The binder covers part of a β-sheet, the loops beside it and the C-terminal tail of an iron chaperone from an unclassified Macrococcus. This surface mixes aromatic and aliphatic side chains with polar groups and exposed backbone. The binder is a 116-residue nanobody. All structures and binding changes described here are computed predictions, not experimental observations.

Target sequence: MHKFDPFFDKLEDVNQLGKVQDLFEWVENTFPQLEREFKWNTPMYSDHGTFILGVSTAKAHISIAPENKTMERFKDKIEAAGYTQTAGLFKVKWKQEFDYNLLKEMIEYNIEDKKDVETFWRK

Starting binder: QVQLVESGGGLVQPGGRLRLSCAASGFTSEPQVTQWYRQSPGTERELVAAIARGGWLIDYGDSVKGRFTISRDNAKTTVYLEMNSLKPEDTATYYCSAFQGNDEYWGRGTQVTVSS

Predicted complex (target, then binder):
Amino acid sequence: MHKFDPFFDKLEDVNQLGKVQDLFEWVENTFPQLEREFKWNTPMYSDHGTFILGVSTAKAHISIAPENKTMERFKDKIEAAGYTQTAGLFKVKWKQEFDYNLLKEMIEYNIEDKKDVETFWRK
Amino acid sequence: QVQLVESGGGLVQPGGRLRLSCAASGFTSEPQVTQWYRQSPGTERELVAAIARGGWLIDYGDSVKGRFTISRDNAKTTVYLEMNSLKPEDTATYYCSAFQGNDEYWGRGTQVTVSS
């Protein structure tokens, strides 16, 4: 049983399910040290017990949440990639491609910046 | 001083509605996740609903799905629980809870009583 199965079960569109699964496979292949967390029916990844990345879905998009600090640091690159954003997340529409180079930079930044963080969330 | 203050509880008839508020103050930054729990005497606390900063995560307990809605006021650091189609089984003390880091903060609770 995959830890994220309850989340996958809510995605009835086969193309949306496939897109989300491709994202998670890429994350896990690229960063094998990340651990799956499933909290509040929502998939997340952690490193040494601290939050690195969260993923949720809406009707029109995937939401990717790397914490506000990372959003602020990568604000211009996220905009240049064509993604709308809030202070805490950016949105990848179902027909948009993931910018995997950008995702890699953001996750690498979080892993390094939080290497000494021992709490699940930043204080 | 960090505080969470619940309000909006009361006595309501079955089928009625209430809106609970959780006002947060004293936090150095907006809480990552704010939650509503409830507890009846002699039972364990149960999760009612949760909402993450920025709204990217929303979750509900199975017994309240479709009847309750969690939301937040972007301007006031307040989280709401809109409770519709209330049942006697919803009678409980409702607690607001929030995370900052590993620290979990709790309010003192507000009583909701659903009775004819």

Numbering is sequential along each chain, without an antibody scheme. At the start, binder Q32 and V33 in CDR1 lie against target W121, while V33, Q35, L57 and F99 gather around target W40. Binder W56 in CDR2 rests on the sheet, and N102 in CDR3 meets the tail. Each design is made from, and compared with, the best so far, called the parent.

The Q35D/F99L variant is predicted to engage the target less strongly than the parent. In the parent, both binder residues touch target W40, and Q35 also hydrogen-bonds to it. The variant has no reliable pose. A charge beside the indole ring or the loss of an aromatic partner could be responsible, but the two edits cannot be separated.

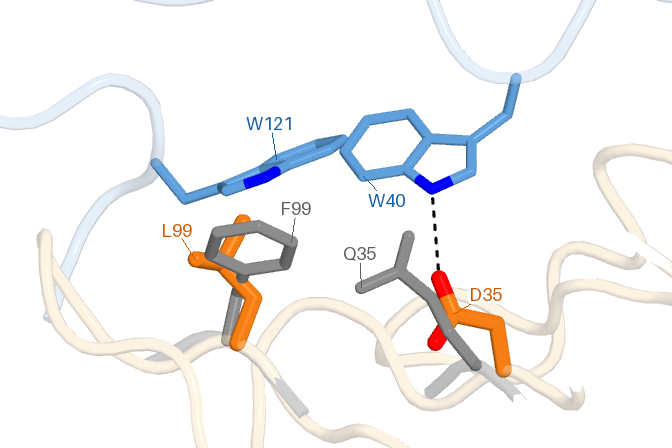
Q35D/F99L near target W40 and W121, with old side chains in gray, new ones in orange and target residues in blue. Each close-up shows one of several predicted models, with close polar atoms joined by dashes; a bond that most other predictions lack is treated as absent in the text.

Carrying L57V/G101K, the binder is expected to attach less firmly. The parent's L57 lies against target W40 and T42, and its G101 only grazes T119, W121 and K123. The model cannot place this variant with confidence. A lysine may be too bulky for that spot, or may be repelled by the positively charged end of the tail.

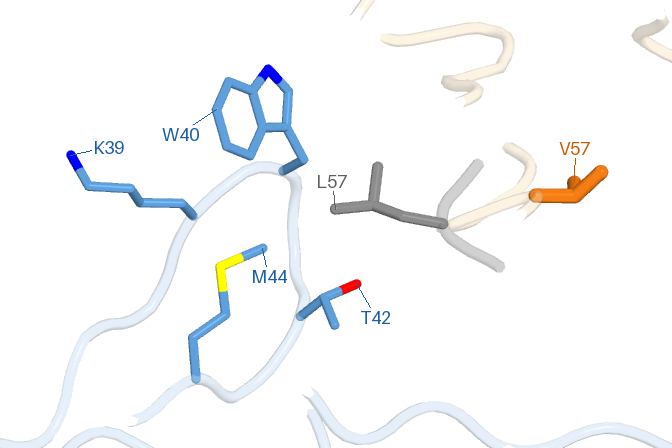
The L57V edit of L57V/G101K, with target K39, W40, T42 and M44.

The computed verdict on L57V alone is greatly improved binding, which implicates G101K in the previous result. Valine gives up the leucine's contacts and makes no steady ones of its own. However, binder L47 and I58 now reach target W40, and binder W56 hydrogen-bonds to target S56. The shorter side chain probably lets its neighbors settle closer. This design becomes the parent.

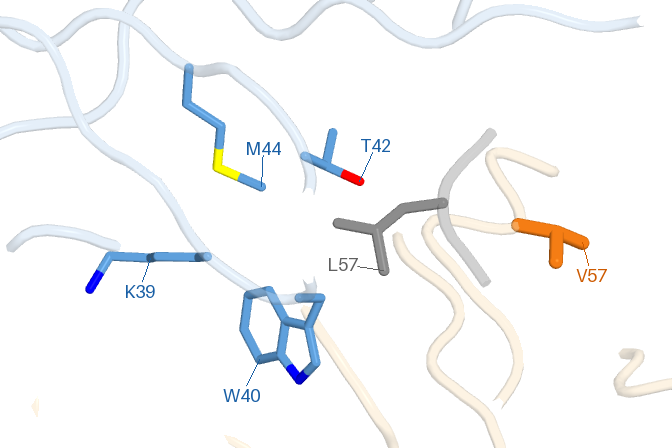
L57V with target K39, W40, T42 and M44.

Predicted binding by the G55L/N102F variant trails that of the parent by a wide margin. Binder G55 lies at the edge of contact with target L89, while N102 touches T119 and hydrogen-bonds to the backbone of F120. No dependable pose emerges. Phenylalanine cannot make that side-chain bond, and leucine may crowd the CDR2 turn, so either edit could be the cause.

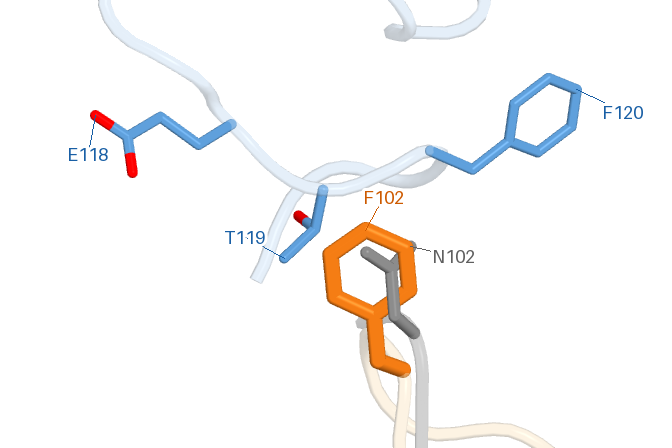
The N102F edit of G55L/N102F, with target E118, T119 and F120.

The Q32A/R53S variant engages the target more strongly in the model, and both edits are carried forward. Alanine keeps the contact with target W121 using only a methyl group. Serine hydrogen-bonds to target N68, which the arginine only brushed, and binder W56 adds packing against target S56. Trimming long, flexible side chains may ease the fit, although neither edit can be credited alone.

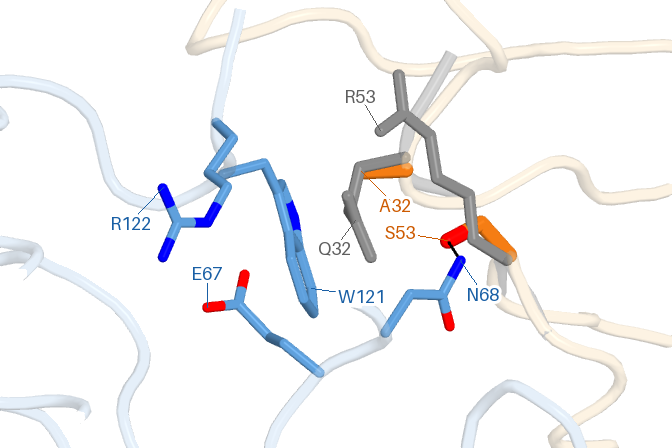
Q32A/R53S with target E67, N68, W121 and R122.

With V33L, the binder is predicted to attach far less firmly. Leucine touches target W40 and W121, just as valine does. Binder E30 and D59 gain contacts with target N68 and N41, but binder A50 leaves W40 and Q100 leaves K123. The space between the tryptophans appears to fit valine closely, so that an extra carbon shifts the surrounding interface.

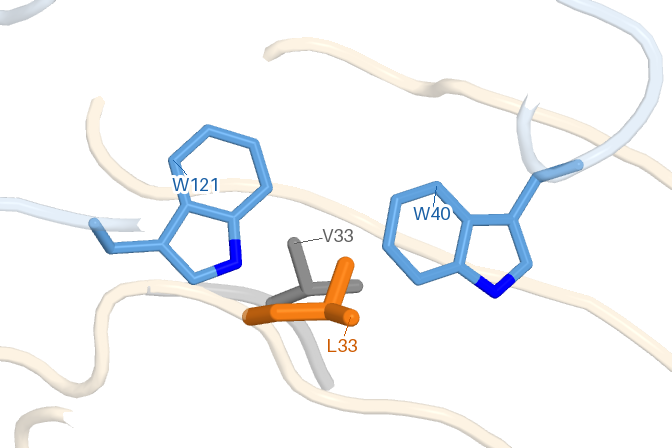
V33L with target W40 and W121.

For V33F, the modelled verdict is sharply reduced binding. The valine's contacts with target W40 and W121 give way to a complex with no well-defined pose. Aromatic rings often pair well with tryptophan, but this result and the leucine result both suggest a lack of room.

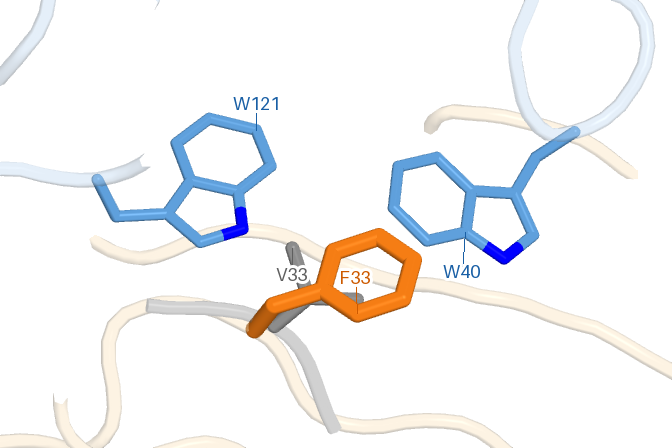
V33F with target W40 and W121.

Computed binding by the G54T variant falls far below that of the parent. The backbone of binder G54 hydrogen-bonds to target T86 and to the backbone of G88. Threonine rests against target N68 and G88 but makes neither bond. A side chain here probably prevents the close approach, or the backbone shape, that glycine allows.

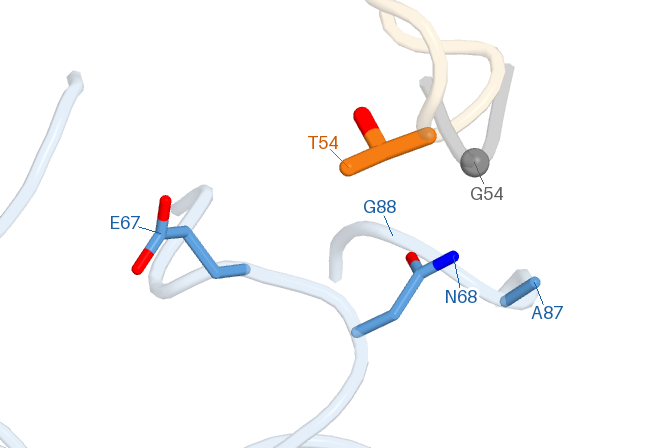
Binder edit G54T with target E67, N68, A87 and G88.

The D59Y variant is predicted to engage the target about as strongly as the parent. Aspartate touches target W40 and hydrogen-bonds to N41, whereas tyrosine packs against both. Binder E30 gains a bond to target N68, while binder L47 and W56 lose packing on target W40 and S56, respectively. These changes seem to balance, and the parent is retained.

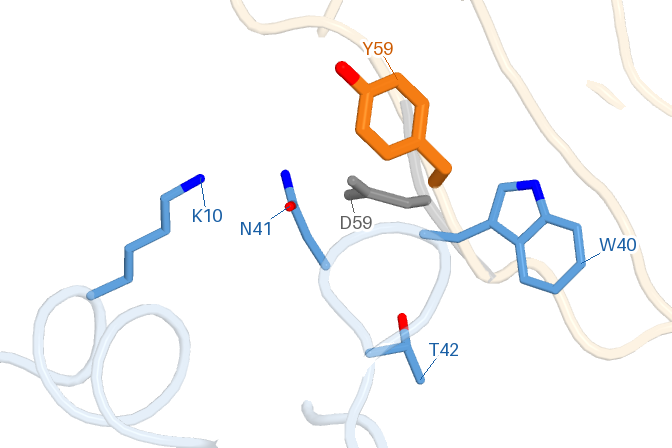
D59Y with target K10, W40, N41 and T42.

Carrying S53K, the binder is expected to attach with about equal firmness, so serine stays. Lysine loses the hydrogen bond to target N68 and only skims N68 and G88. That bond therefore appears dispensable, which cautions against using it to explain the earlier gain from Q32A/R53S.

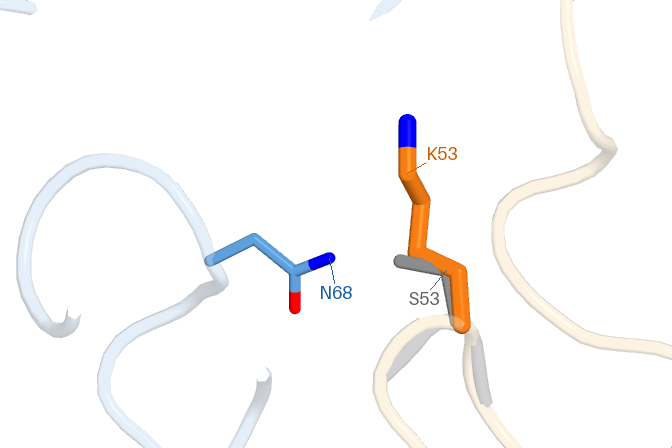
S53K with target N68.

The predicted verdict on Q35L is improved binding. Leucine keeps the packing against target W40 but gives up the glutamine's hydrogen bond, and binder A50 and D59 also lose contact with that ring. A nonpolar side chain may suit the indole better than an amide, which must shed water to be buried. This design becomes the parent.

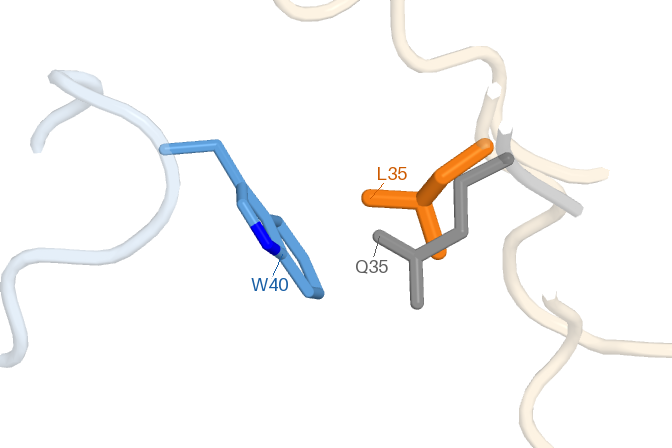
Q35L with target W40.

Modelled binding by the A32L/F99H variant trails that of the parent. Leucine extends position 32 from target W121 to R122, and binder G101 gains a backbone bond to W121. Histidine, however, touches only target W40, where phenylalanine spans W40 and W121. The loss of that nonpolar bridge may outweigh the gains, though added bulk at 32 could also contribute.

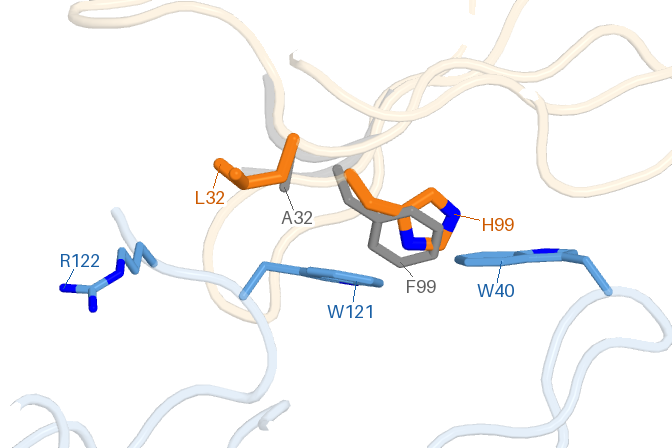
A32L/F99H with target W40, W121 and R122.

The V33N/F99I variant is computed to engage the target far less strongly. Both replaced residues contact target W40 and W121 in the parent, and the variant's placement is uncertain. A polar amide between the rings is a plausible liability, given the sensitivity of position 33, but the isoleucine's role is unresolved.

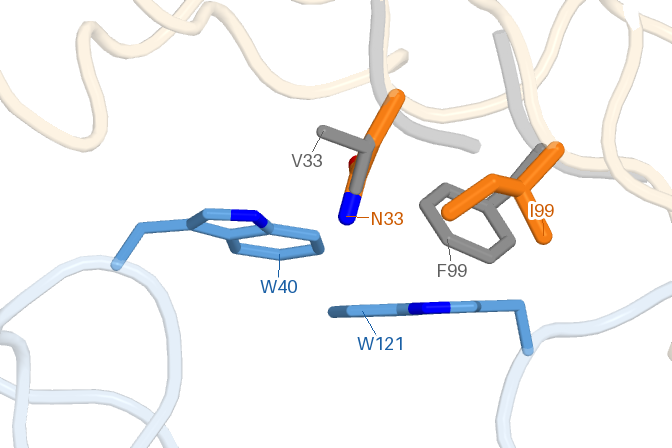
V33N/F99I laid onto the parent's pose, with target W40 and W121.

With G54N, the binder is predicted to attach much less firmly. Asparagine touches target G88, but the backbone bonds to T86 and G88 disappear, as does the bond from binder S53 to target N68. Asparagine can often replace glycine in turns, so this result suggests that the site lacks space for a side chain.

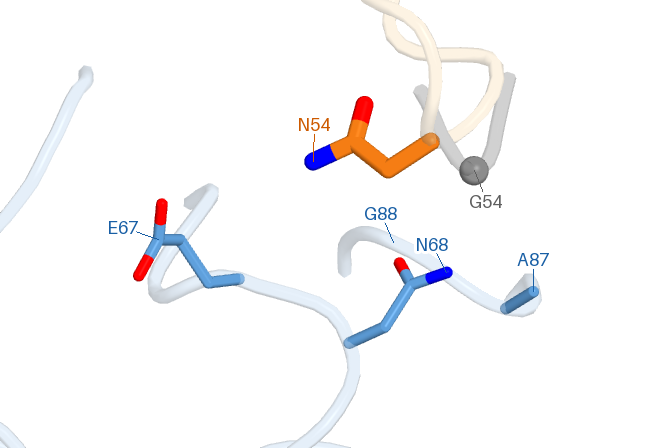
Binder edit G54N with target E67, N68, A87 and G88.

The computed verdict on L35P is reduced binding. Proline still touches target W40, and binder A50 regains contact with it, so the contacts do not explain the decline. Proline lacks a backbone NH and may disturb the binder strand that supports this position.

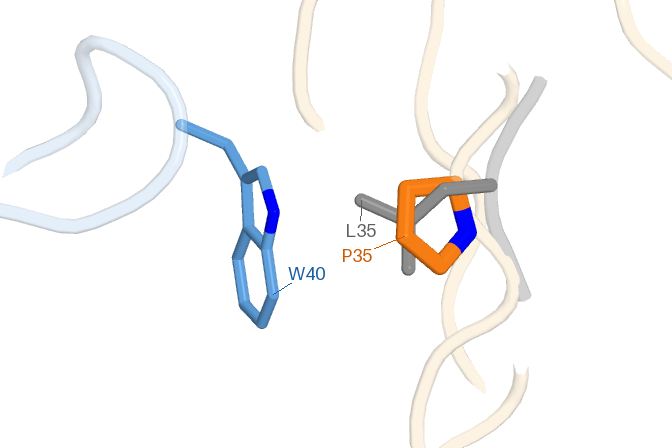
L35P with target W40.

Predicted binding by the I58E variant lags far behind that of the parent. Isoleucine lies across target W40, T42 and M44, and its backbone hydrogen-bonds to T42. Glutamate holds no stable contact. Binder A50, W56 and V57 pick up new interactions, but L47 leaves target W40 and binder G54 loses both backbone bonds. A charge on this largely nonpolar patch appears to unseat CDR2.

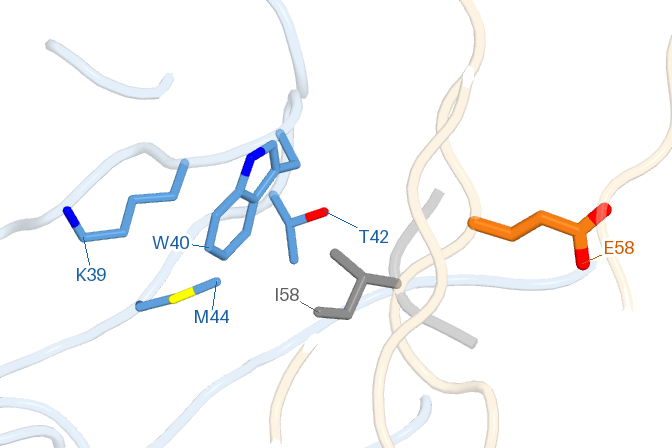
I58E with target K39, W40, T42 and M44.

The G101D/N102R variant engages the target far less strongly in the model. In the parent, binder G101 bonds backbone to backbone with target R122, while N102 touches T119 and bonds to the F120 backbone. Aspartate instead rests on T119, arginine bonds to the E118 backbone, and binder Q100 loses target K123. Together the edits seem to shift CDR3 along the tail, with neither one's share established.

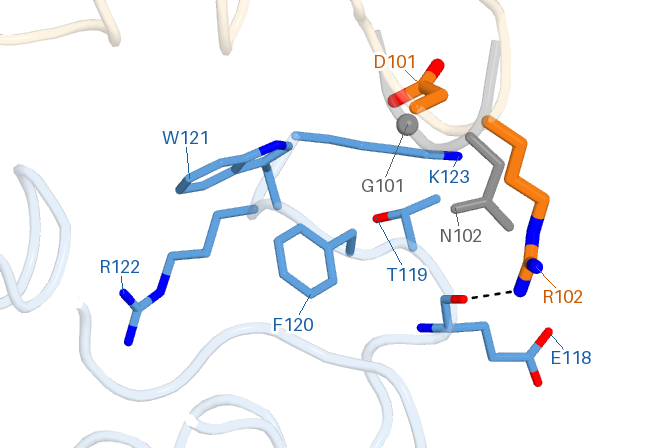
G101D/N102R with the target tail from E118 to K123.

Carrying L35M/F99V, the binder is expected to attach about as firmly as the parent, which is retained. Methionine keeps the contact with target W40, and valine still reaches both W40 and W121. Binder A50 adds packing on W40, and G101 adds a backbone bond to W121. At least in this pairing, position 99 seems not to need an aromatic ring.

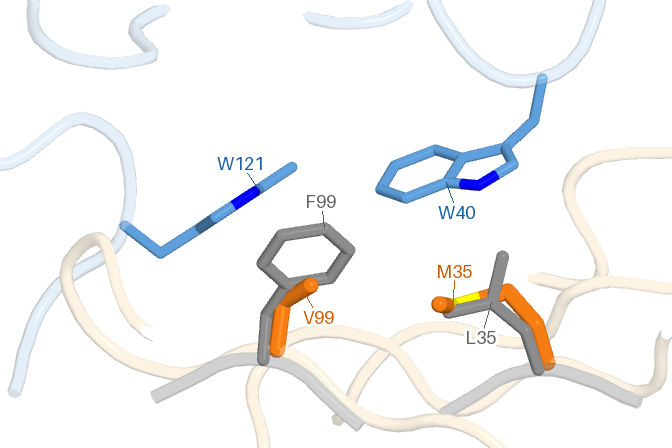
L35M/F99V with target W40 and W121.

The predicted verdict on Q100N is essentially unchanged binding. Glutamine lies against target K123, while the shorter asparagine hardly reaches R122 or K123. This peripheral contact probably contributes little, and the edit is not kept.

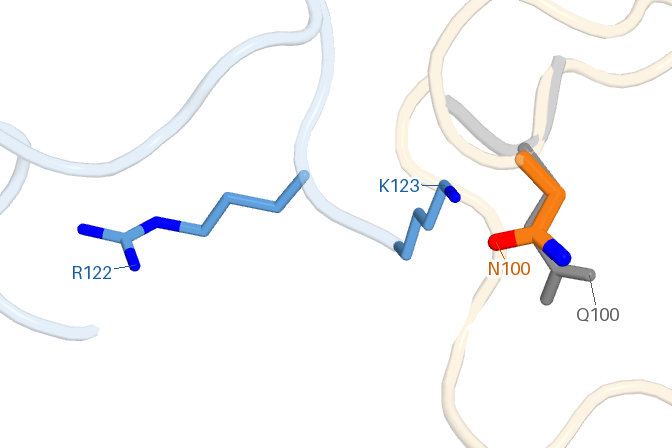
Q100N with target R122 and K123.

The best design overall is Q32A/Q35L/R53S/L57V, which has a confidently modelled interface and is predicted to bind far better than the starting nanobody.

Final binder: QVQLVESGGGLVQPGGRLRLSCAASGFTSEPAVTLWYRQSPGTERELVAAIASGGWVIDYGDSVKGRFTISRDNAKTTVYLEMNSLKPEDTATYYCSAFQGNDEYWGRGTQVTVSS

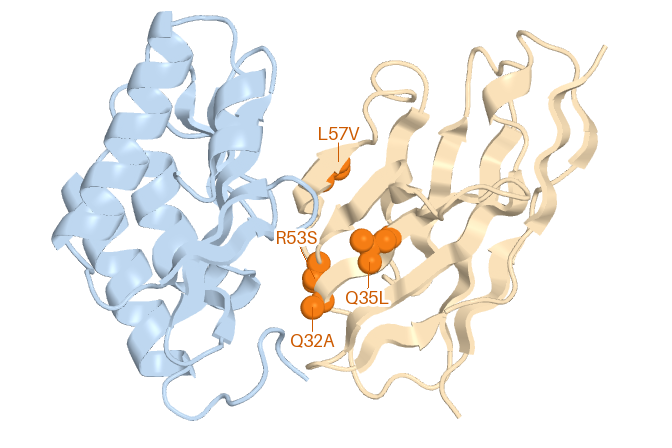
The final complex, with the target in pale blue, the binder in pale orange and side chains that differ from the start as orange spheres.

The predictions favor a closely fitted nonpolar surface around target W40 and W121, supplied by binder A32, V33, L35, L47, I58 and F99. Position 33 favors valine over larger residues. Position 35 favors leucine over glutamine or proline, and methionine there is tolerated together with valine at 99. On the sheet, the favored design has a hydrophobic I58 beside a short V57. Binder W56 covers target T42, M44, F51, G54, S56, A65 and L89, although its importance is not tested by an edit.

The predictions also favor preserving hydrogen bonds to the target's loops. Glycine at binder 54 pairs with target T86 and G88, and G101 and N102 hold the tail backbone, though the evidence for these two comes from paired edits. Binder positions 53, 59 and 100 are more permissive. The changes to avoid are added bulk at 33, a side chain at 54, proline at 35, a negative charge at 58 and, less certainly, a charged residue at 101.